The binder covers a surface of a Clostridium Nudix hydrolase domain-containing protein where strands and a neighboring helix present hydrophobic side chains, bordered by polar groups and lysines.

Target sequence: MAKIIACSLIIKDDFNNVLILNKRVKRGEIETWSILNQKIKGKEIHDKCITRCAKENLKALVFDVKEFKEYIFNKETDESIMVCTGEIRERFILDSKKYKDSKWVSIRNFQDYNFIECEKEMLKDFFAS

The starting design is a 69-residue minibinder that meets this surface mainly through its first helix.

Starting sequence: NFTIEELERMIAQLEFKLFFLKMFLEQDEEDGDGDEEEEREIRRQIRMVERRLRILRRMLAILIARQRQ

Computed backbone of the complex, before any changes:
Amino acid sequence: MAKIIACSLIIKDDFNNVLILNKRVKRGEIETWSILNQKIKGKEIHDKCITRCAKENLKALVFDVKEFKEYIFNKETDESIMVCTGEIRERFILDSKKYKDSKWVSIRNFQDYNFIECEKEMLKDFFAS
Amino acid sequence: NFTIEELERMIAQLEFKLFFLKMFLEQDEEDGDGDEEEEREIRRQIRMVERRLRILRRMLAILIARQRQ
Repeated sequence: MAKIIACSLIIKDDFNNVLILNKRVKRGEIETWSILNQKIKGKEIHDKCITRCAKENLKALVFDVKEFKEYIFNKETDESIMVCTGEIRERFILDSKKYKDSKWVSIRNFQDYNFIECEKEMLKDFFAS
Repeated sequence: NFTIEELERMIAQLEFKLFFLKMFLEQDEEDGDGDEEEEREIRRQIRMVERRLRILRRMLAILIARQRQ
């Protein structure tokens, strides 16, 4: 079993829309949208990592956390990223230092937004599930 | 010899790795409790991945140019 070194969080609603975040970028960099990502600290379990992720980035509690899919980070060291899904049941507040906007997207329109390729694949996998 | 498809997959995997390495470094800086030795290793891996990406992207550009004929 691979060592999980970080978690990614796909926040979804009851209609399988996904929350995406518009990252603040440095001058001259291309605007990208993202899901949430959080480095594992020490030996914490995935639920703790995901809870911290939602609190730090959205000041929100996350519910119904489920592991979705593991993505290989480094085959030689057997390290992977665990993508989880979860739901927010309250208003959230974006961490304005990192993000300038958020949107809910569906299978029909998520490809209108620019993602880093690996996160585009994660979203494709999610919407195809 | 690598195919265009193989190079694209290799580049994608390195871009994936680079994305998370940079995110790790950013999050360690925010927390203020990062291990300095770990941070040096992350920075070393970032430099190595960036070097490999430059090489692979150059190789891909050459193969794509050849394929146009």

All structures and binding outcomes here come from computational prediction, and none is measured. Each design makes several swaps in the parent sequence, the best so far, and these carry forward only when the design becomes the new parent.

## Design 1

Binder F20 rests on target A6, N37, F73, I81 and M122. Q27 hydrogen-bonds to the target's N37–K39 strand, while E30 and D31 pair with target K98 and K41. What does F20Y+Q27D+E30M+D31N do?

Prediction: Computed binding goes down sharply. No reliable binding arrangement emerges, so contacts cannot explain the result, though removing two lysine partners may contribute.

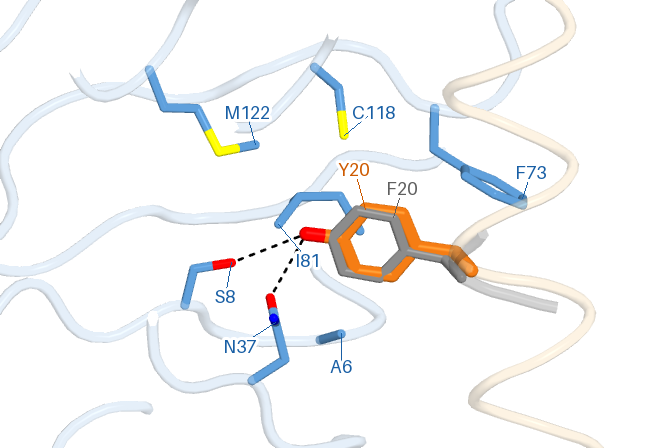
F20Y near target N37, F73 and I81, with the old side chain gray, the new one orange and target residues blue. The close-ups each come from a single predicted structure, whose polar contacts are dashed; some don't hold up in repeat predictions, and the text doesn't count them.

## Design 2

Binder F16 lies against target Y71, I72, F73, I81 and C118, and F24 against target I5, A6 and K39. Loop residue D33 has no lasting partner. How does F16L+F24Y+D33F fare?

Prediction: The modelled interaction gets much weaker. L16 keeps target Y71, F73 and C118, Y24 keeps only target K39, and F33 stays free. The added hydroxyl may suit the nonpolar patch at target I5 and A6 poorly.

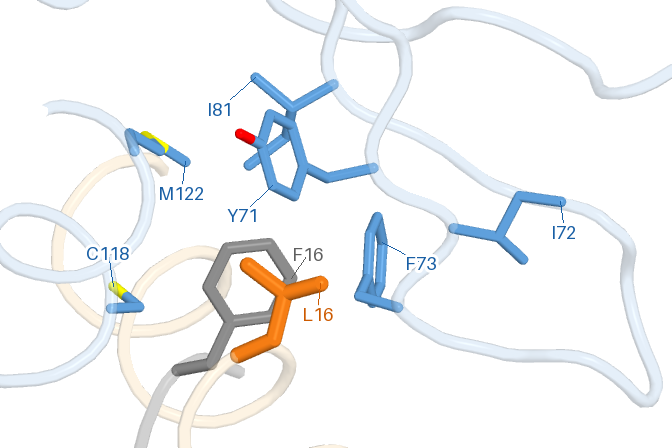
F16L beside target Y71, F73, I81 and C118.

## Design 3

Flanking binder F20, K17 leans on target F73, and F19 on target N37, I116 and E119. What follows from K17R+F19M+F20Y?

Prediction: Predicted affinity falls steeply. R17 hydrogen-bonds to the target F73 backbone and Y20 to target S8 and N37, but M19 holds only target I116. The new bonds may not repay the lost packing.

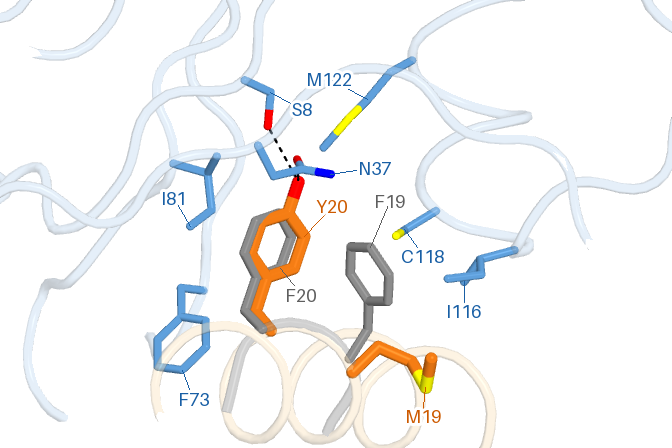
F20Y+F19M with target S8, N37, F73 and I116.

## Design 4

Binder K17 and F20 share target F73, and binder M23 rests on target N37. Does K17E+F20W+M23Q help or hurt?

Prediction: It is computed to be strongly unfavorable. E17 still meets target F73, W20 loses target M122, and Q23 merely grazes target K23 and N37. Tryptophan's wider ring may sit awkwardly here.

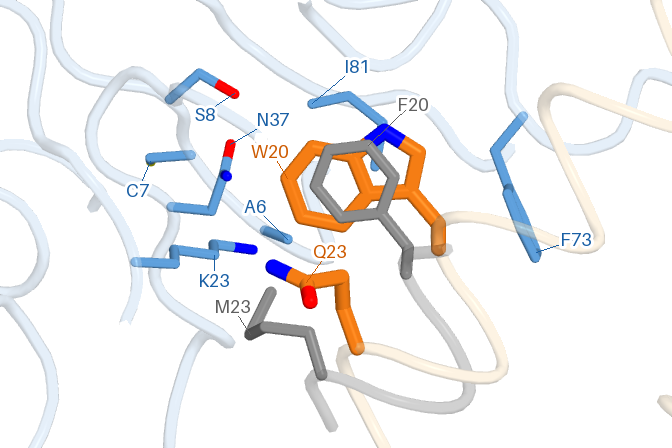
F20W+M23Q with target K23, N37, F73 and I81.

## Design 5

Binder F16 occupies the hydrophobic patch, M23 touches target N37, and E30 pairs with target K98. What happens with F16W+M23E+E30D?

Prediction: The design is far inferior by the score. W16 adds target M122 and E23 pairs with target K23, but the shorter D30 loses its partner. Binder Q13 also loses its bond to the target I72 backbone, suggesting that the larger ring nudges the helix.

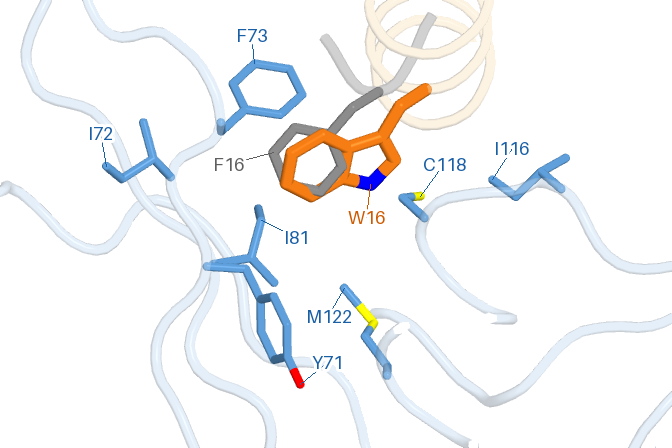
F16W among target I72, F73, C118 and M122.

## Design 6

Binder F16 and F24 cover separate nonpolar patches, with M23 on target N37 and E30 at target K98. Where does F16I+M23F+F24V+E30W lead?

Prediction: Computed binding goes far down, with no dependable placement from which to read contacts. Isoleucine and valine branch near the backbone and may be poor stand-ins for the rings.

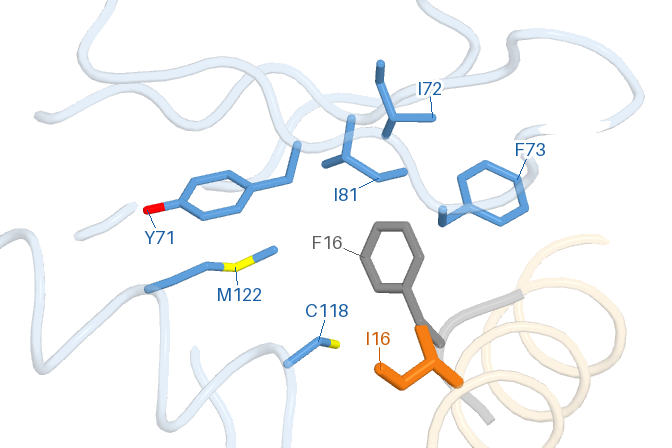
F16I near target Y71, F73, I81 and C118.

## Design 7

Binder F16, K17 and F20 all touch target F73, and both rings reach target I81. What is the effect of F16L+K17Q+F20M?

Prediction: Predicted affinity rises, and this becomes the parent sequence. L16 contacts target I81 and C118, Q17 hydrogen-bonds to the target F73 backbone, and M20 fits against target N37, F73 and I81. Binder A12 and R52 gain target E117 and E76, respectively, although binder D28 loses target K39. Slimmer hydrophobic side chains may let the helix settle better, but no swap can be credited alone.

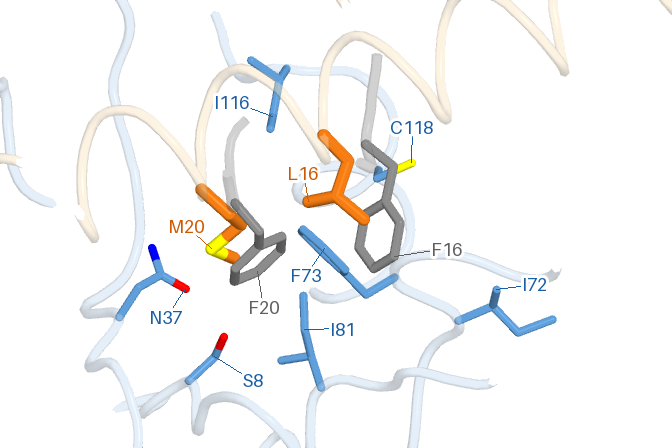
F20M+F16L with target N37, F73, I81 and C118.

## Design 8

Binder Q17 and L21 contact target F73, while E26 and second-helix E38 form salt bridges with target K23 and K39. How does Q17R+L21M+E26D+E38T compare?

Prediction: The modelled interaction gets markedly weaker. R17 touches target F73 without the backbone bond, and the other three new residues have no stable partner. Losing both salt bridges probably contributes.

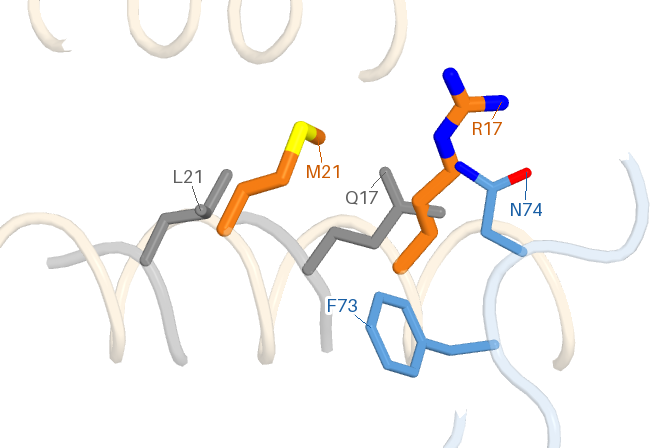
Q17R+L21M beside target F73 and N74.

## Design 9

Binder M23 rests on target N37 and E26 pairs with target K23. In the second helix, E39 and E41 make no sustained contact. What comes of M23N+E26D+E39A+E41D?

Prediction: Computed binding goes up, making this the parent sequence. N23 keeps target N37 and hydrogen-bonds to target K23, D26 retains the salt bridge, and binder Q27 gains a bond to target N37. A39 and D41 remain off the interface. The richer polar network is a plausible cause, though the swaps are not tested separately.

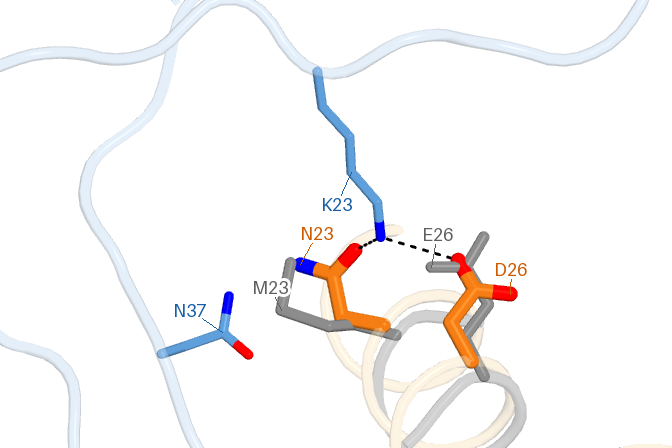
M23N+E26D with target K23 and N37.

## Design 10

Binder E15 brushes target I116, L16 contacts target I81, I116 and C118, and F19 covers target S34, I116 and E119. What does E15T+L16F+F19L bring?

Prediction: Predicted affinity is about unchanged, and the parent stays. T15 remains marginal, F16 adds target F73 and M122, and L19 keeps only target I116. Packing gained at one position may offset packing lost at the other.

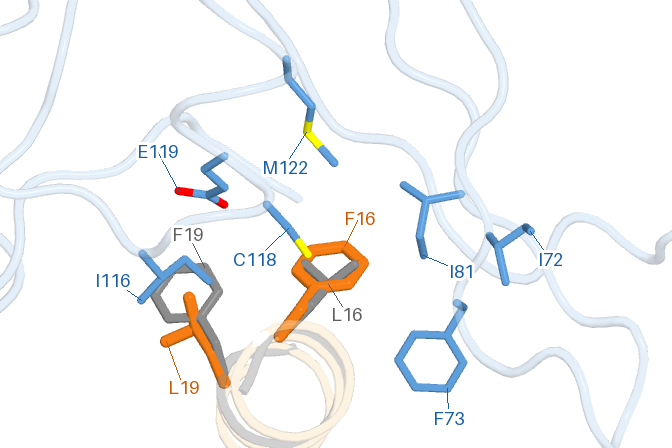
L16F+F19L with target F73, I116, E119 and M122.

## Design 11

Binder Q13 hydrogen-bonds to the backbone of target I72 and F73, N23 bonds to target K23, and F24 covers target I5, A6 and K39. How does Q13E+N23D+F24A turn out?

Prediction: It is computed to be highly unfavorable. D23 pairs with target K23 and K98, but E13 loses the backbone bonds and A24 falls out of contact. Glutamate lacks glutamine's donor group and alanine has little reach, which likely outweighs the new salt bridges.

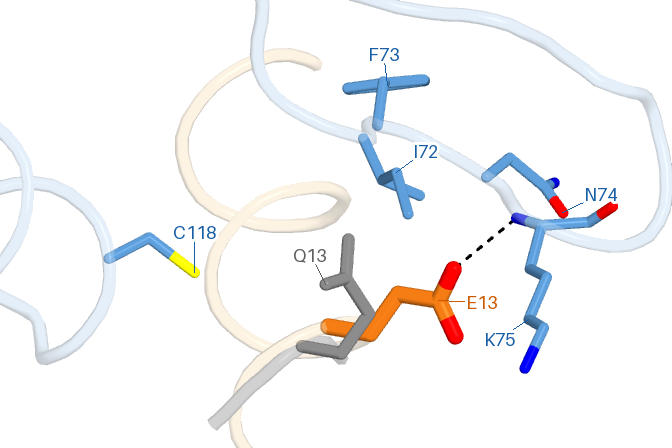
Q13E beside target I72, F73 and K75.

## Design 12

The binder's Q13, Q17 and Q27 all hydrogen-bond to target backbone, and N23 to target K23. What results from Q13M+Q17I+N23D+Q27L?

Prediction: Predicted affinity falls greatly, and the binder sits differently. M13 meets target Y71, F73 and C118, I17 meets target I5, F73 and I81, D23 pairs with target K98, and L27 hardly engages. The glutamines' bonds may be what holds the helix in register.

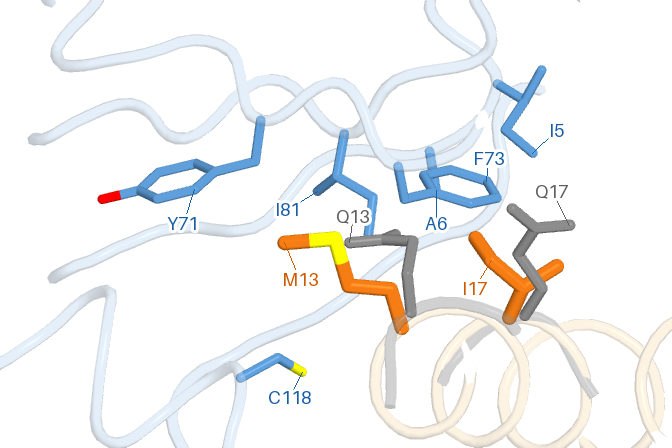
Q13M+Q17I near target I5, Y71 and F73, with the old binder overlaid on the new pose.

## Design 13

Binder Q17 bonds to target F73, F19 covers target I116 and E119, and M20 spans target N37, F73 and I81. Loop residue D33 is free. What about Q17R+F19D+M20V+D33E?

Prediction: The design is inferior by the score. R17 keeps the bond and E33 stays free, but V20 reaches only target F73. D19 pairs with target K23, which binder N23 and D26 lose, and sits near negatively charged target E119. Repulsion and thinner packing are likely costs.

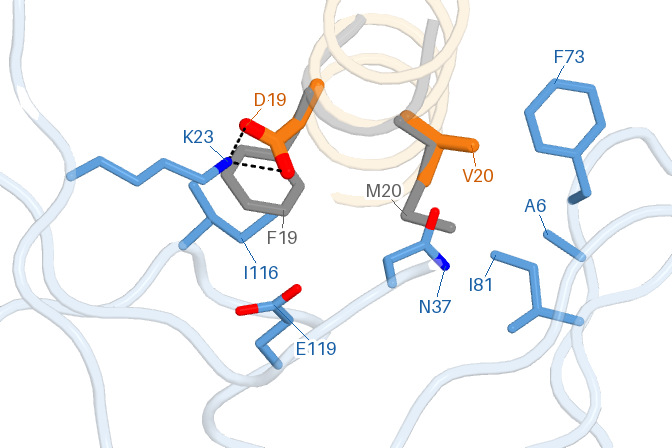
F19D+M20V with target K23, F73, I116 and E119.

## Design 14

Binder Q17, F19 and M20 again start from their contacts around target F73, I116 and I81. How does Q17R+F19Q+M20Y perform?

Prediction: Computed binding holds roughly level, and the parent is kept. R17 preserves the backbone bond, Q19 hydrogen-bonds to target E119, and Y20 to target S8 and E119. Tyrosine thus seems tolerable here, perhaps depending on its neighbors.

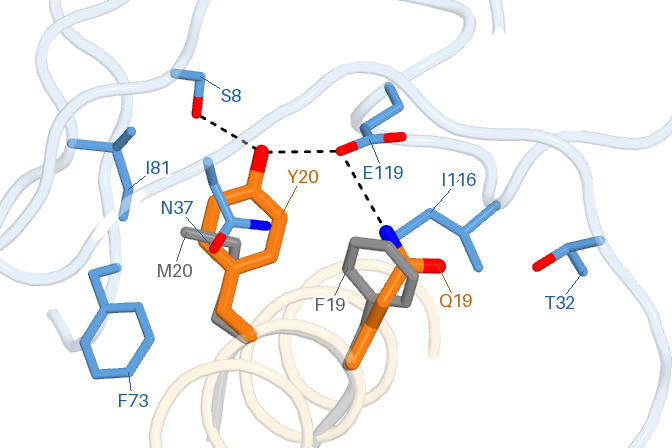
M20Y+F19Q with target S8, F73, I116 and E119.

## Design 15

Binder E15 skims target I116, F19 lies on target S34, I116 and E119, and Q27 bonds to target N37 and K39. Which way does E15K+F19Y+Q27V go?

Prediction: The modelled interaction gets far weaker. Y19 hydrogen-bonds to target E119, but K15 has no partner and V27 only grazes target K98. Binder L16 also loses target I81 and I116. Valine's side chain cannot hydrogen-bond, so that end of the helix may lose its anchor.

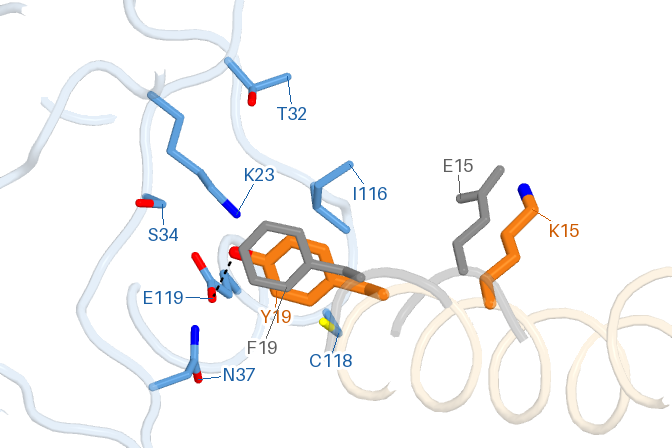
F19Y+E15K near target S34, I116, C118 and E119.

## Design 16

Binder Q17 bonds to the target F73 backbone, F19 rests against target I116, and N23 bonds to target K23. What does Q17L+F19Y+N23H yield?

Prediction: Computed binding goes down heavily. The binder's position is too uncertain to supply an explanation, though leucine cannot reproduce glutamine's side-chain hydrogen bond.

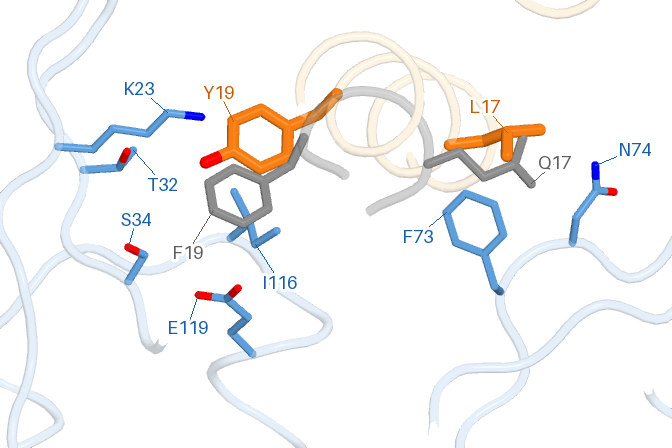
F19Y+Q17L near target F73, N74, I116 and E119.

## What the target wants

Design 9 is the overall best, far superior to the start by the score, with a confidently modelled interface. It carries F16L+K17Q+F20M and M23N+E26D+E39A+E41D.

Final sequence: NFTIEELERMIAQLELQLFMLKNFLDQDEEDGDGDEEEARDIRRQIRMVERRLRILRRMLAILIARQRQ

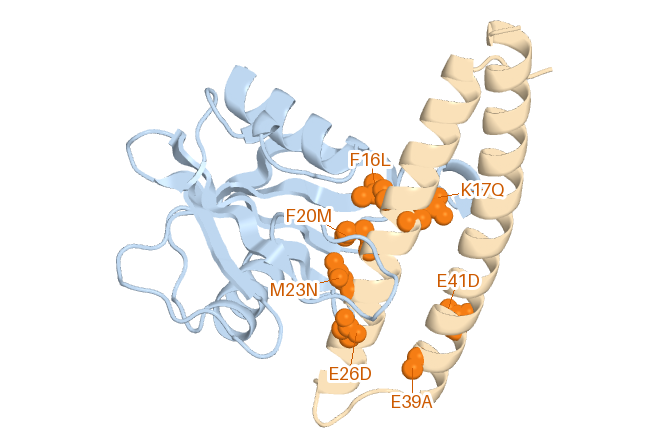
The final complex, with the target pale blue, the binder pale orange and side chains that differ from the start as orange spheres.

The predictions favor a hydrophobic stripe along the binder's first helix: L16 and M20 around target I81, F19 on target I116, and F24 on target I5 and A6. Positions 16, 19 and 20 accept some alternatives in combination.

Around that stripe, they favor glutamines at binder positions 13, 17 and 27 to hydrogen-bond with target backbone, and a small amide at 23. Acidic binder residues at 26, 30, 31 and 38 meet the target's lysines.

Because swaps come in groups, the cautions are inferences: avoid shrinking binder F24, replacing those glutamines with hydrophobic residues, stripping the lysines of their partners, or placing an acid beside target E119.